# Designing a minibinder for a DprA winged helix domain

A tryptophan, the only one in the target, offers its broad ring at a largely helical binding site. The target is a DprA winged helix domain-containing protein from an Acidobacteriota bacterium, and the sequence may be just one domain of it.

Target: MTNNGSRNGQSWARLEAYLASLHPGDVITVNDTIENTDLAPETVHIVLAALTKANLFERSGDRFTRRSAISL

Starting design, a 76-residue minibinder: MSEELIEKIENKLEEIAKDLFKDIREFYKRRARKKGDEDDTEWVKEFVMELYTAILPLFYRLFLLFLKEALERKEQ

Here is the predicted structure of the unmutated complex.
């Protein structure tokens, strides 16, 4: 099932479940995230970039790595 | 969990929200221009809707989940 524009509960719930399933050190890309969530590519990019700014992920090129520790 | 630790966590979440607000706002503004829809009201409605109903709740839940996992690892 395809949505033009994200639906609040469904596509975002998939994104949360996908990201929450990652273990520290796991690496994902924008494309991996699109395939698991059906969100628009530009939406996925801004969310992963924002998560990196929040220190939940680390970015190297097109790879986003789930951090193994949270800095307070 | 002590009140001091809770306050520290809340302060960190507030910092994250402020930093994200500026970047996410600019993203939605650029997306409106890209679509050829430059009405200030319409991009704001989309921004506010997704920010409060999807983006901020997502970041809050992930932050708490990853923090819980980190604390559990330290207790091993």
């Amino acid at each position: 099932m395809t949505n033009n524009g994200s639906r609040n509960g469904q596509s975002w719930a998939r994104l949360e479940a996908y990201l929450a399933s990652l273990h520290p050190g796991d690496v994902i890309t924008v494309n991996d995230t699109i395939e698991n969530t059906d969100l628009a590519p530009e939406t996925v990019h801004i969310v992963l970039a924002a998560l990196t700014k929040a220190n939940l992920f680390e970015r190297s090129g097109d790879r986003f790595t789930r951090r193994s520790a949270i800095s307070l | 969990m002590s009140e001091e630790l809770i306050e520290k966590i809340e302060n960190k979440l507030e910092e994250i929200a402020k930093d994200l607000f500026k970047d996410i706002r600019e993203f939605y503004k650029r997306r409106a221009r890209k679509k050829g829809d430059e009405d200030d009201t319409e991009w704001v409605k989309e921004f506010v809707m997704e920010l409060y109903t999807a983006i901020l709740p997502l970041f809050y839940r992930l932050f708490l989940l990853f923090l819980k996992e980190a604390l559990e690892r330290k207790e091993q």

The binder's first helix runs along target E42, I46, A50 and K53, while its second reaches from target W12 to R66 and I70. All structures and outcomes here are computed from predictions of the interface, not measured. Each mutant is made from and compared with the template, meaning the best design so far.

## 1. I24L

What does I24L, which moves a side-chain branch in the first helix, do?

Result: The change is predicted to be neutral, so the template stays. Binder I24 has no steady partner, whereas leucine rests against target I46. The pose shifts, and the salt bridge to target K53 passes from binder D23 to D19, so gains and losses may cancel.

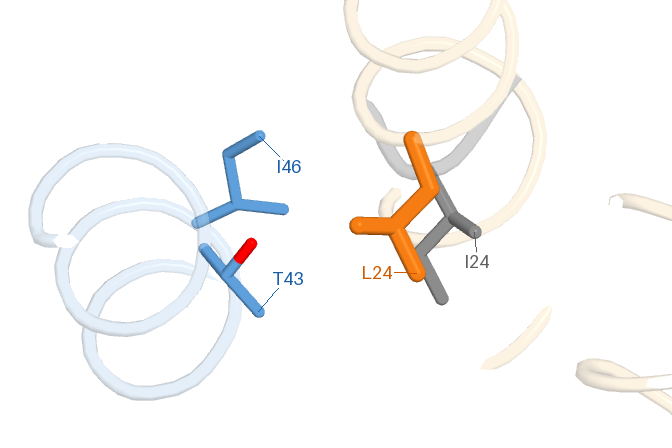
I24L near target T43 and I46, with the old binder laid onto the new pose, the old side chain gray, the new one orange and target residues blue. These views use one predicted model apiece and draw its polar contacts as dashes; the text counts only contacts that most of the models share.

## 2. L51N

Binder L51, in the second helix, has no lasting target contact. How does the polar change L51N fare?

Result: It is predicted to be deleterious and is dropped. The mutant cannot be placed confidently on the target. Asparagine is a poorer helix former and less hydrophobic than leucine, so it may unsettle the binder itself.

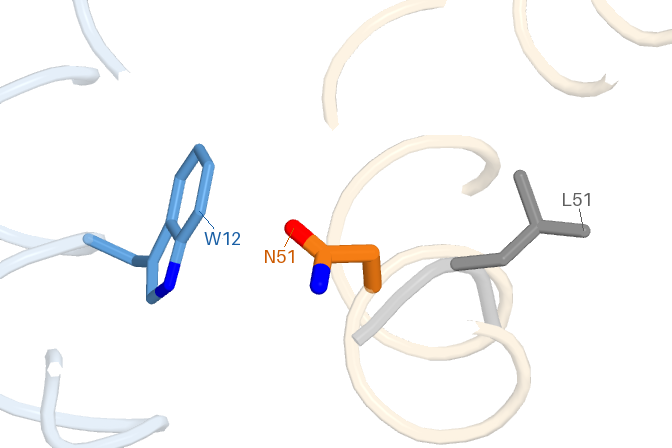
L51N near target W12, with the mutant laid onto the earlier design's pose.

## 3. E69R

What follows when E69R reverses a charge late in the second helix?

Result: The prediction is deleterious, and glutamate stays. Binder E69 forms a salt bridge with target R66, while the mutant has no reliable pose. Arginine plausibly turns that attraction into repulsion.

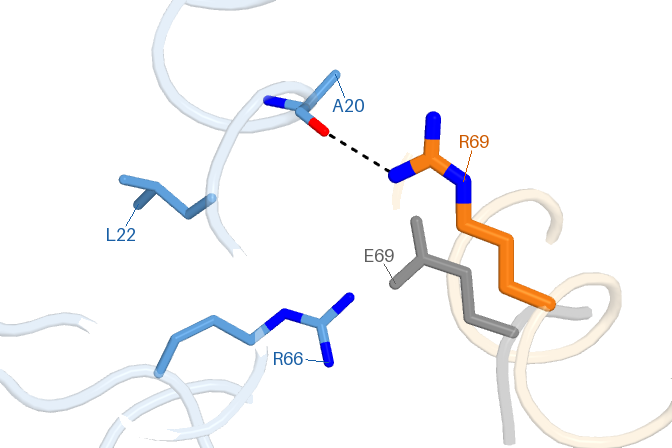
E69R with target A20, L22 and R66.

## 4. F27M

Does F27M, trading a ring for a flexible chain in the first helix, make a difference?

Result: It is predicted to be neutral and is not kept. Methionine lies against target E42 and I46 just as phenylalanine does, suggesting that a long nonpolar chain can stand in for the ring.

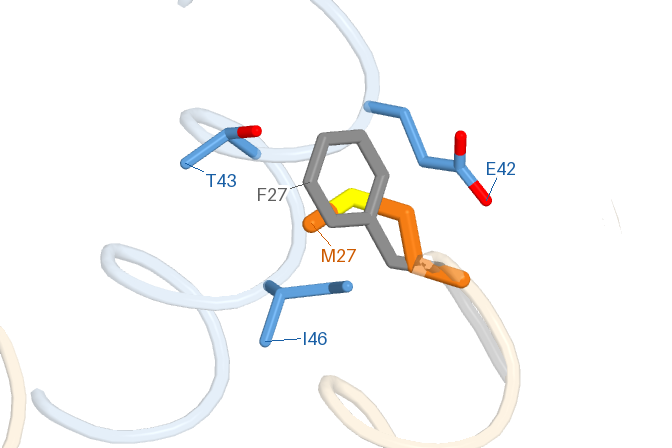
F27M with target E42, T43 and I46, the old binder laid onto the new pose.

## 5. D23Q

How does the first helix respond to D23Q, which brings a longer, uncharged side chain?

Result: This change is predicted to be deleterious, leaving the template as it is. Binder D23 leans on target K53 and forms a salt bridge with it. With glutamine the pose becomes uncertain, and this mutant alone cannot separate lost charge from added length.

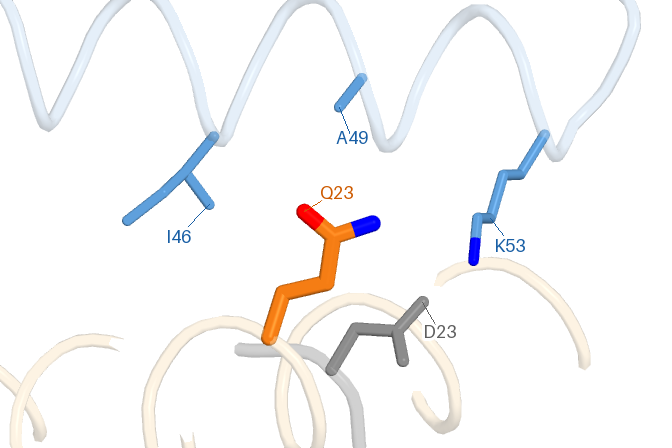
D23Q with target I46, A49 and K53.

## 6. L67E

What happens when L67E adds a negative charge to the second helix?

Result: The predicted effect is neutral, and leucine remains. Either side chain only grazes target I70, so the position may be exposed enough to accept a charge.

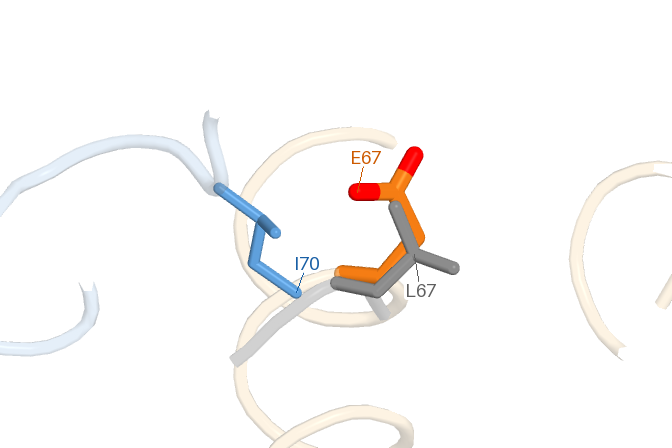
L67E beside target I70.

## 7. D23S

What about D23S, which puts a short, uncharged side chain at binder position 23?

Result: It is predicted to be beneficial, and this mutant becomes the template. Serine gives up the salt bridge to target K53 and only brushes target A50. Elsewhere, binder K12, L51 and I55 pick up target L72, W12 and V47 respectively, while binder L20 slips from target A50 and binder L62 from target L51.

Glutamine also removes the charge, so the likelier advantage of serine is its small size, which may let the helices settle differently.

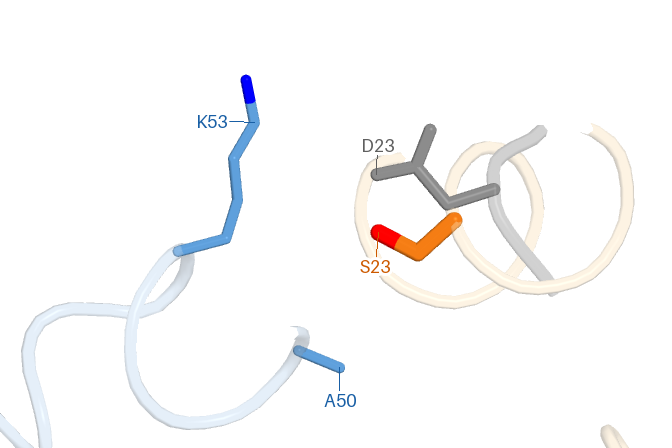
D23S with target A50 and K53.

## 8. A54R

Binder A54 faces target W12. What does the long, positive side chain of A54R do there?

Result: The change is predicted to be deleterious and is set aside. Arginine still meets the tryptophan, but the contacts gained with D23S disappear, despite new ones such as a hydrogen bond from binder S23 to target K53. Arginine can stack on aromatic rings, yet here its bulk may displace the helix.

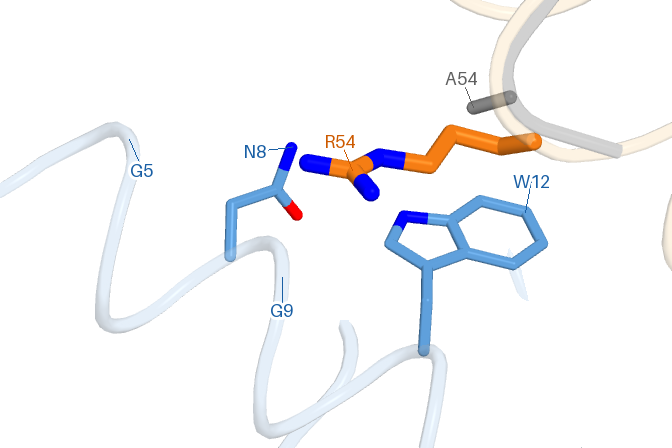
A54R with target G5, N8, G9 and W12.

## 9. F27L

How does F27L, a branched aliphatic replacement for the ring, compare with the template?

Result: It is predicted to be strongly deleterious, so phenylalanine stays. Binder F27 covers target E42 and I46, whereas the mutant finds no dependable placement. Since methionine is tolerated in the starting design, leucine may lack the necessary reach or flexibility.

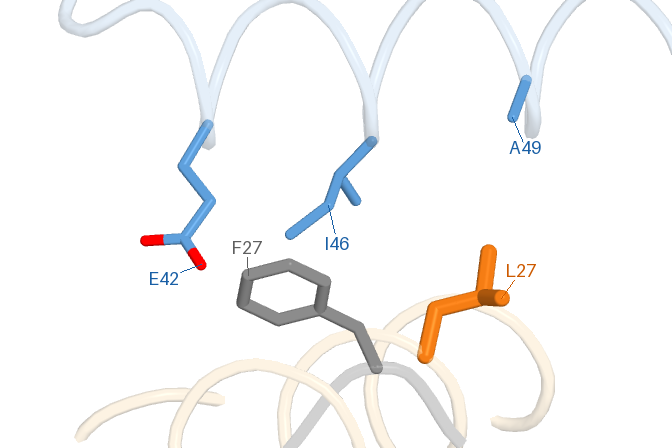
F27L with target E42, I46 and A49.

## 10. L20V

What comes of shortening a first-helix side chain with L20V?

Result: The prediction is beneficial, and L20V joins D23S in the template. Both leucine and valine only skim target A50. Far from the change, binder F66 gains contact with target F57, but the local contacts do not explain the improvement.

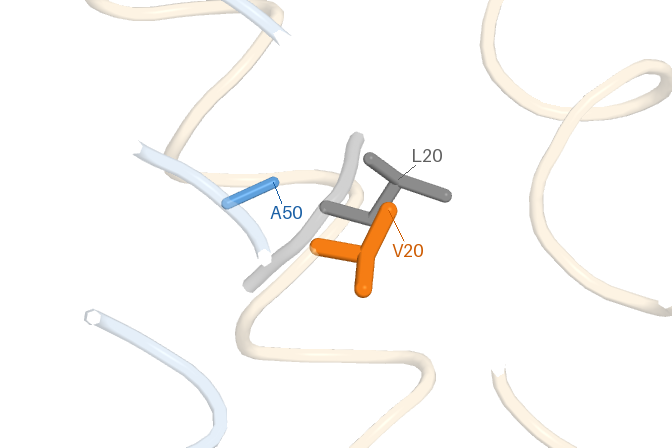
L20V beside target A50.

## 11. F63L

Does it matter if F63L removes a ring from the second helix?

Result: The change is predicted to be strongly deleterious and is discarded. Binder F63 spans target loop residues L56, I70 and L72, while leucine reaches only L56. Binder F27 and Y28 also lose target I46, suggesting that this ring helps seat the whole binder.

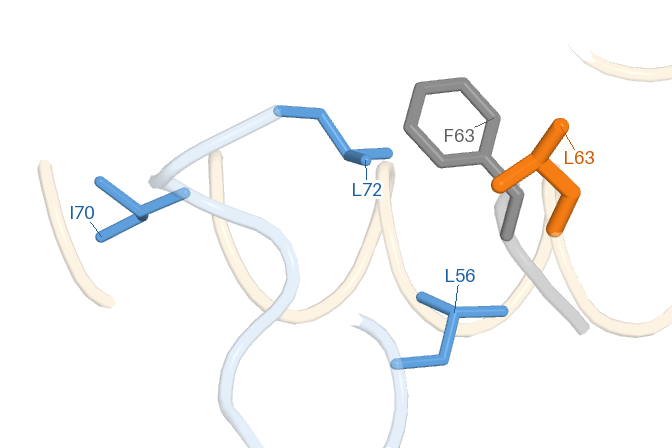
F63L with target L56, I70 and L72.

## 12. F27L

How does F27L fare now that the template carries V20?

Result: Again it is predicted to be strongly deleterious and is not kept. The ring's contacts with target E42 and I46 give way to an uncertain pose, so V20 does not appear to compensate.

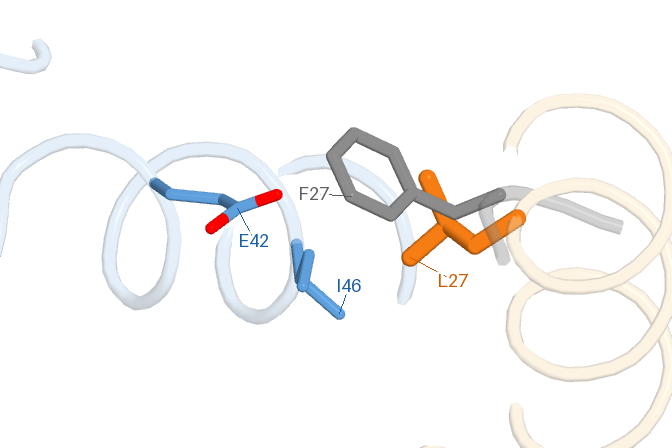
F27L with target E42 and I46, the mutant laid onto the earlier design's pose.

## 13. I24L

What does I24L do alongside binder V20 and S23?

Result: This time it is predicted to be deleterious, and isoleucine stays. Binder I24 now sits against target I46, which leucine hardly reaches, and binder I55 loses target V47. The same change is neutral in the starting design, perhaps because isoleucine has no steady contact to lose there.

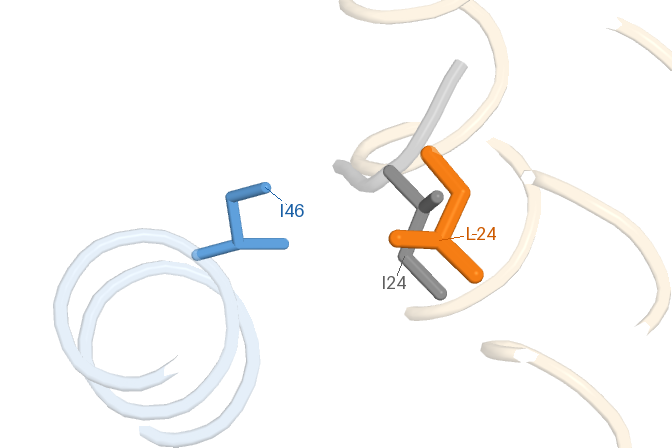
I24L beside target I46.

## 14. A54R

And how does A54R behave on the template with V20?

Result: The predicted effect is strongly deleterious, so alanine remains. Arginine keeps contact with target W12, but binder L51 loses it, and binder D19 and S23 part from target K53 and A50 respectively. Crowding beside the tryptophan would fit both A54R mutants.

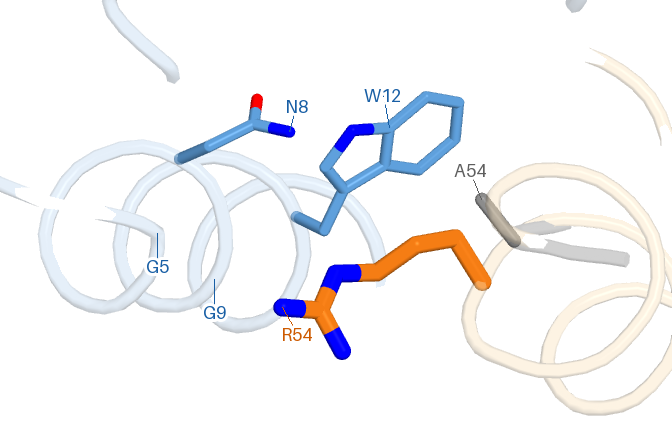
A54R with target G5, N8, G9 and W12.

## 15. K35A

What is the effect of K35A, which trims a lysine late in the first helix?

Result: It is predicted to be beneficial and enters the template. Neither residue steadily touches the target. Even so, binder I9 gains target L72, binder D19 gains target A54, and binder S23 forms a hydrogen bond to the backbone of target A50. The effect seems indirect, perhaps arising from alanine's preference for helices or from less repulsion in a positively charged stretch of the binder.

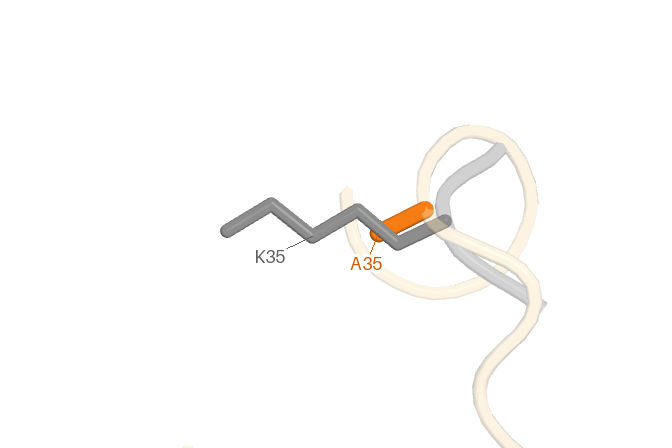
K35A, with no target residue close enough to be drawn.

## 16. F63L

With binder A35 in place, what does F63L do?

Result: It is once more predicted to be strongly deleterious and is rejected. Leucine holds target L56 but lets go of I70 and L72, and the contacts gained with K35A vanish. It is probably too small to bridge this hydrophobic patch.

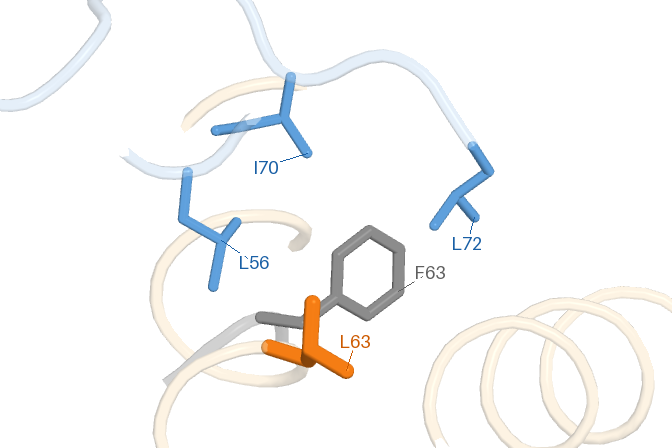
F63L with target L56, I70 and L72.

## What this target wants from a binder

The best design carries L20V, D23S and K35A. It is predicted to be far better than the starting design, and its interface is modelled with confidence.

Final design: MSEELIEKIENKLEEIAKDVFKSIREFYKRRARKAGDEDDTEWVKEFVMELYTAILPLFYRLFLLFLKEALERKEQ

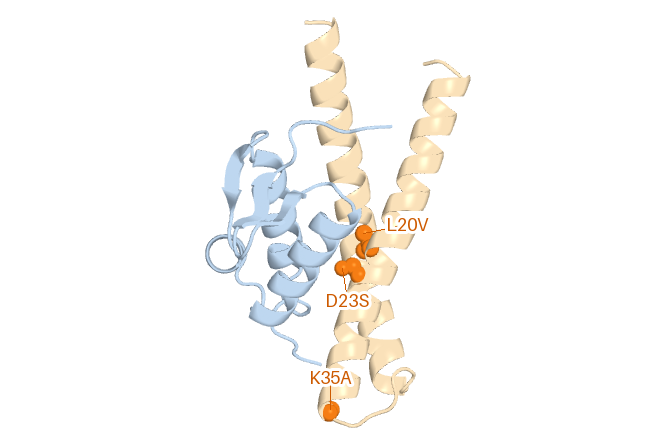
The whole final complex, with the target pale blue, the binder pale orange and the side chains changed by L20V, D23S and K35A as orange spheres.

The predictions favor large hydrophobic anchors on both helices. Binder F63 spans target L56, I70 and L72, and binder F27 covers target E42 and I46, where methionine also serves in the starting design. Binder I55, L58, F59 and L62 supply further nonpolar contact, though no mutant tests them. Beside target W12, the preferred pairing is a small alanine at binder position 54 and a hydrophobic leucine at 51.

Near target A50, the predictions favor compact residues, namely valine at binder position 20 and serine at 23. With those present, isoleucine suits position 24 against target I46. They also favor glutamate at binder position 69, opposite target R66, and alanine at 35, away from the interface.

The changes to avoid, on these predictions, are leucine at binder position 27 or 63, arginine at 54 or 69, glutamine at 23 and asparagine at 51.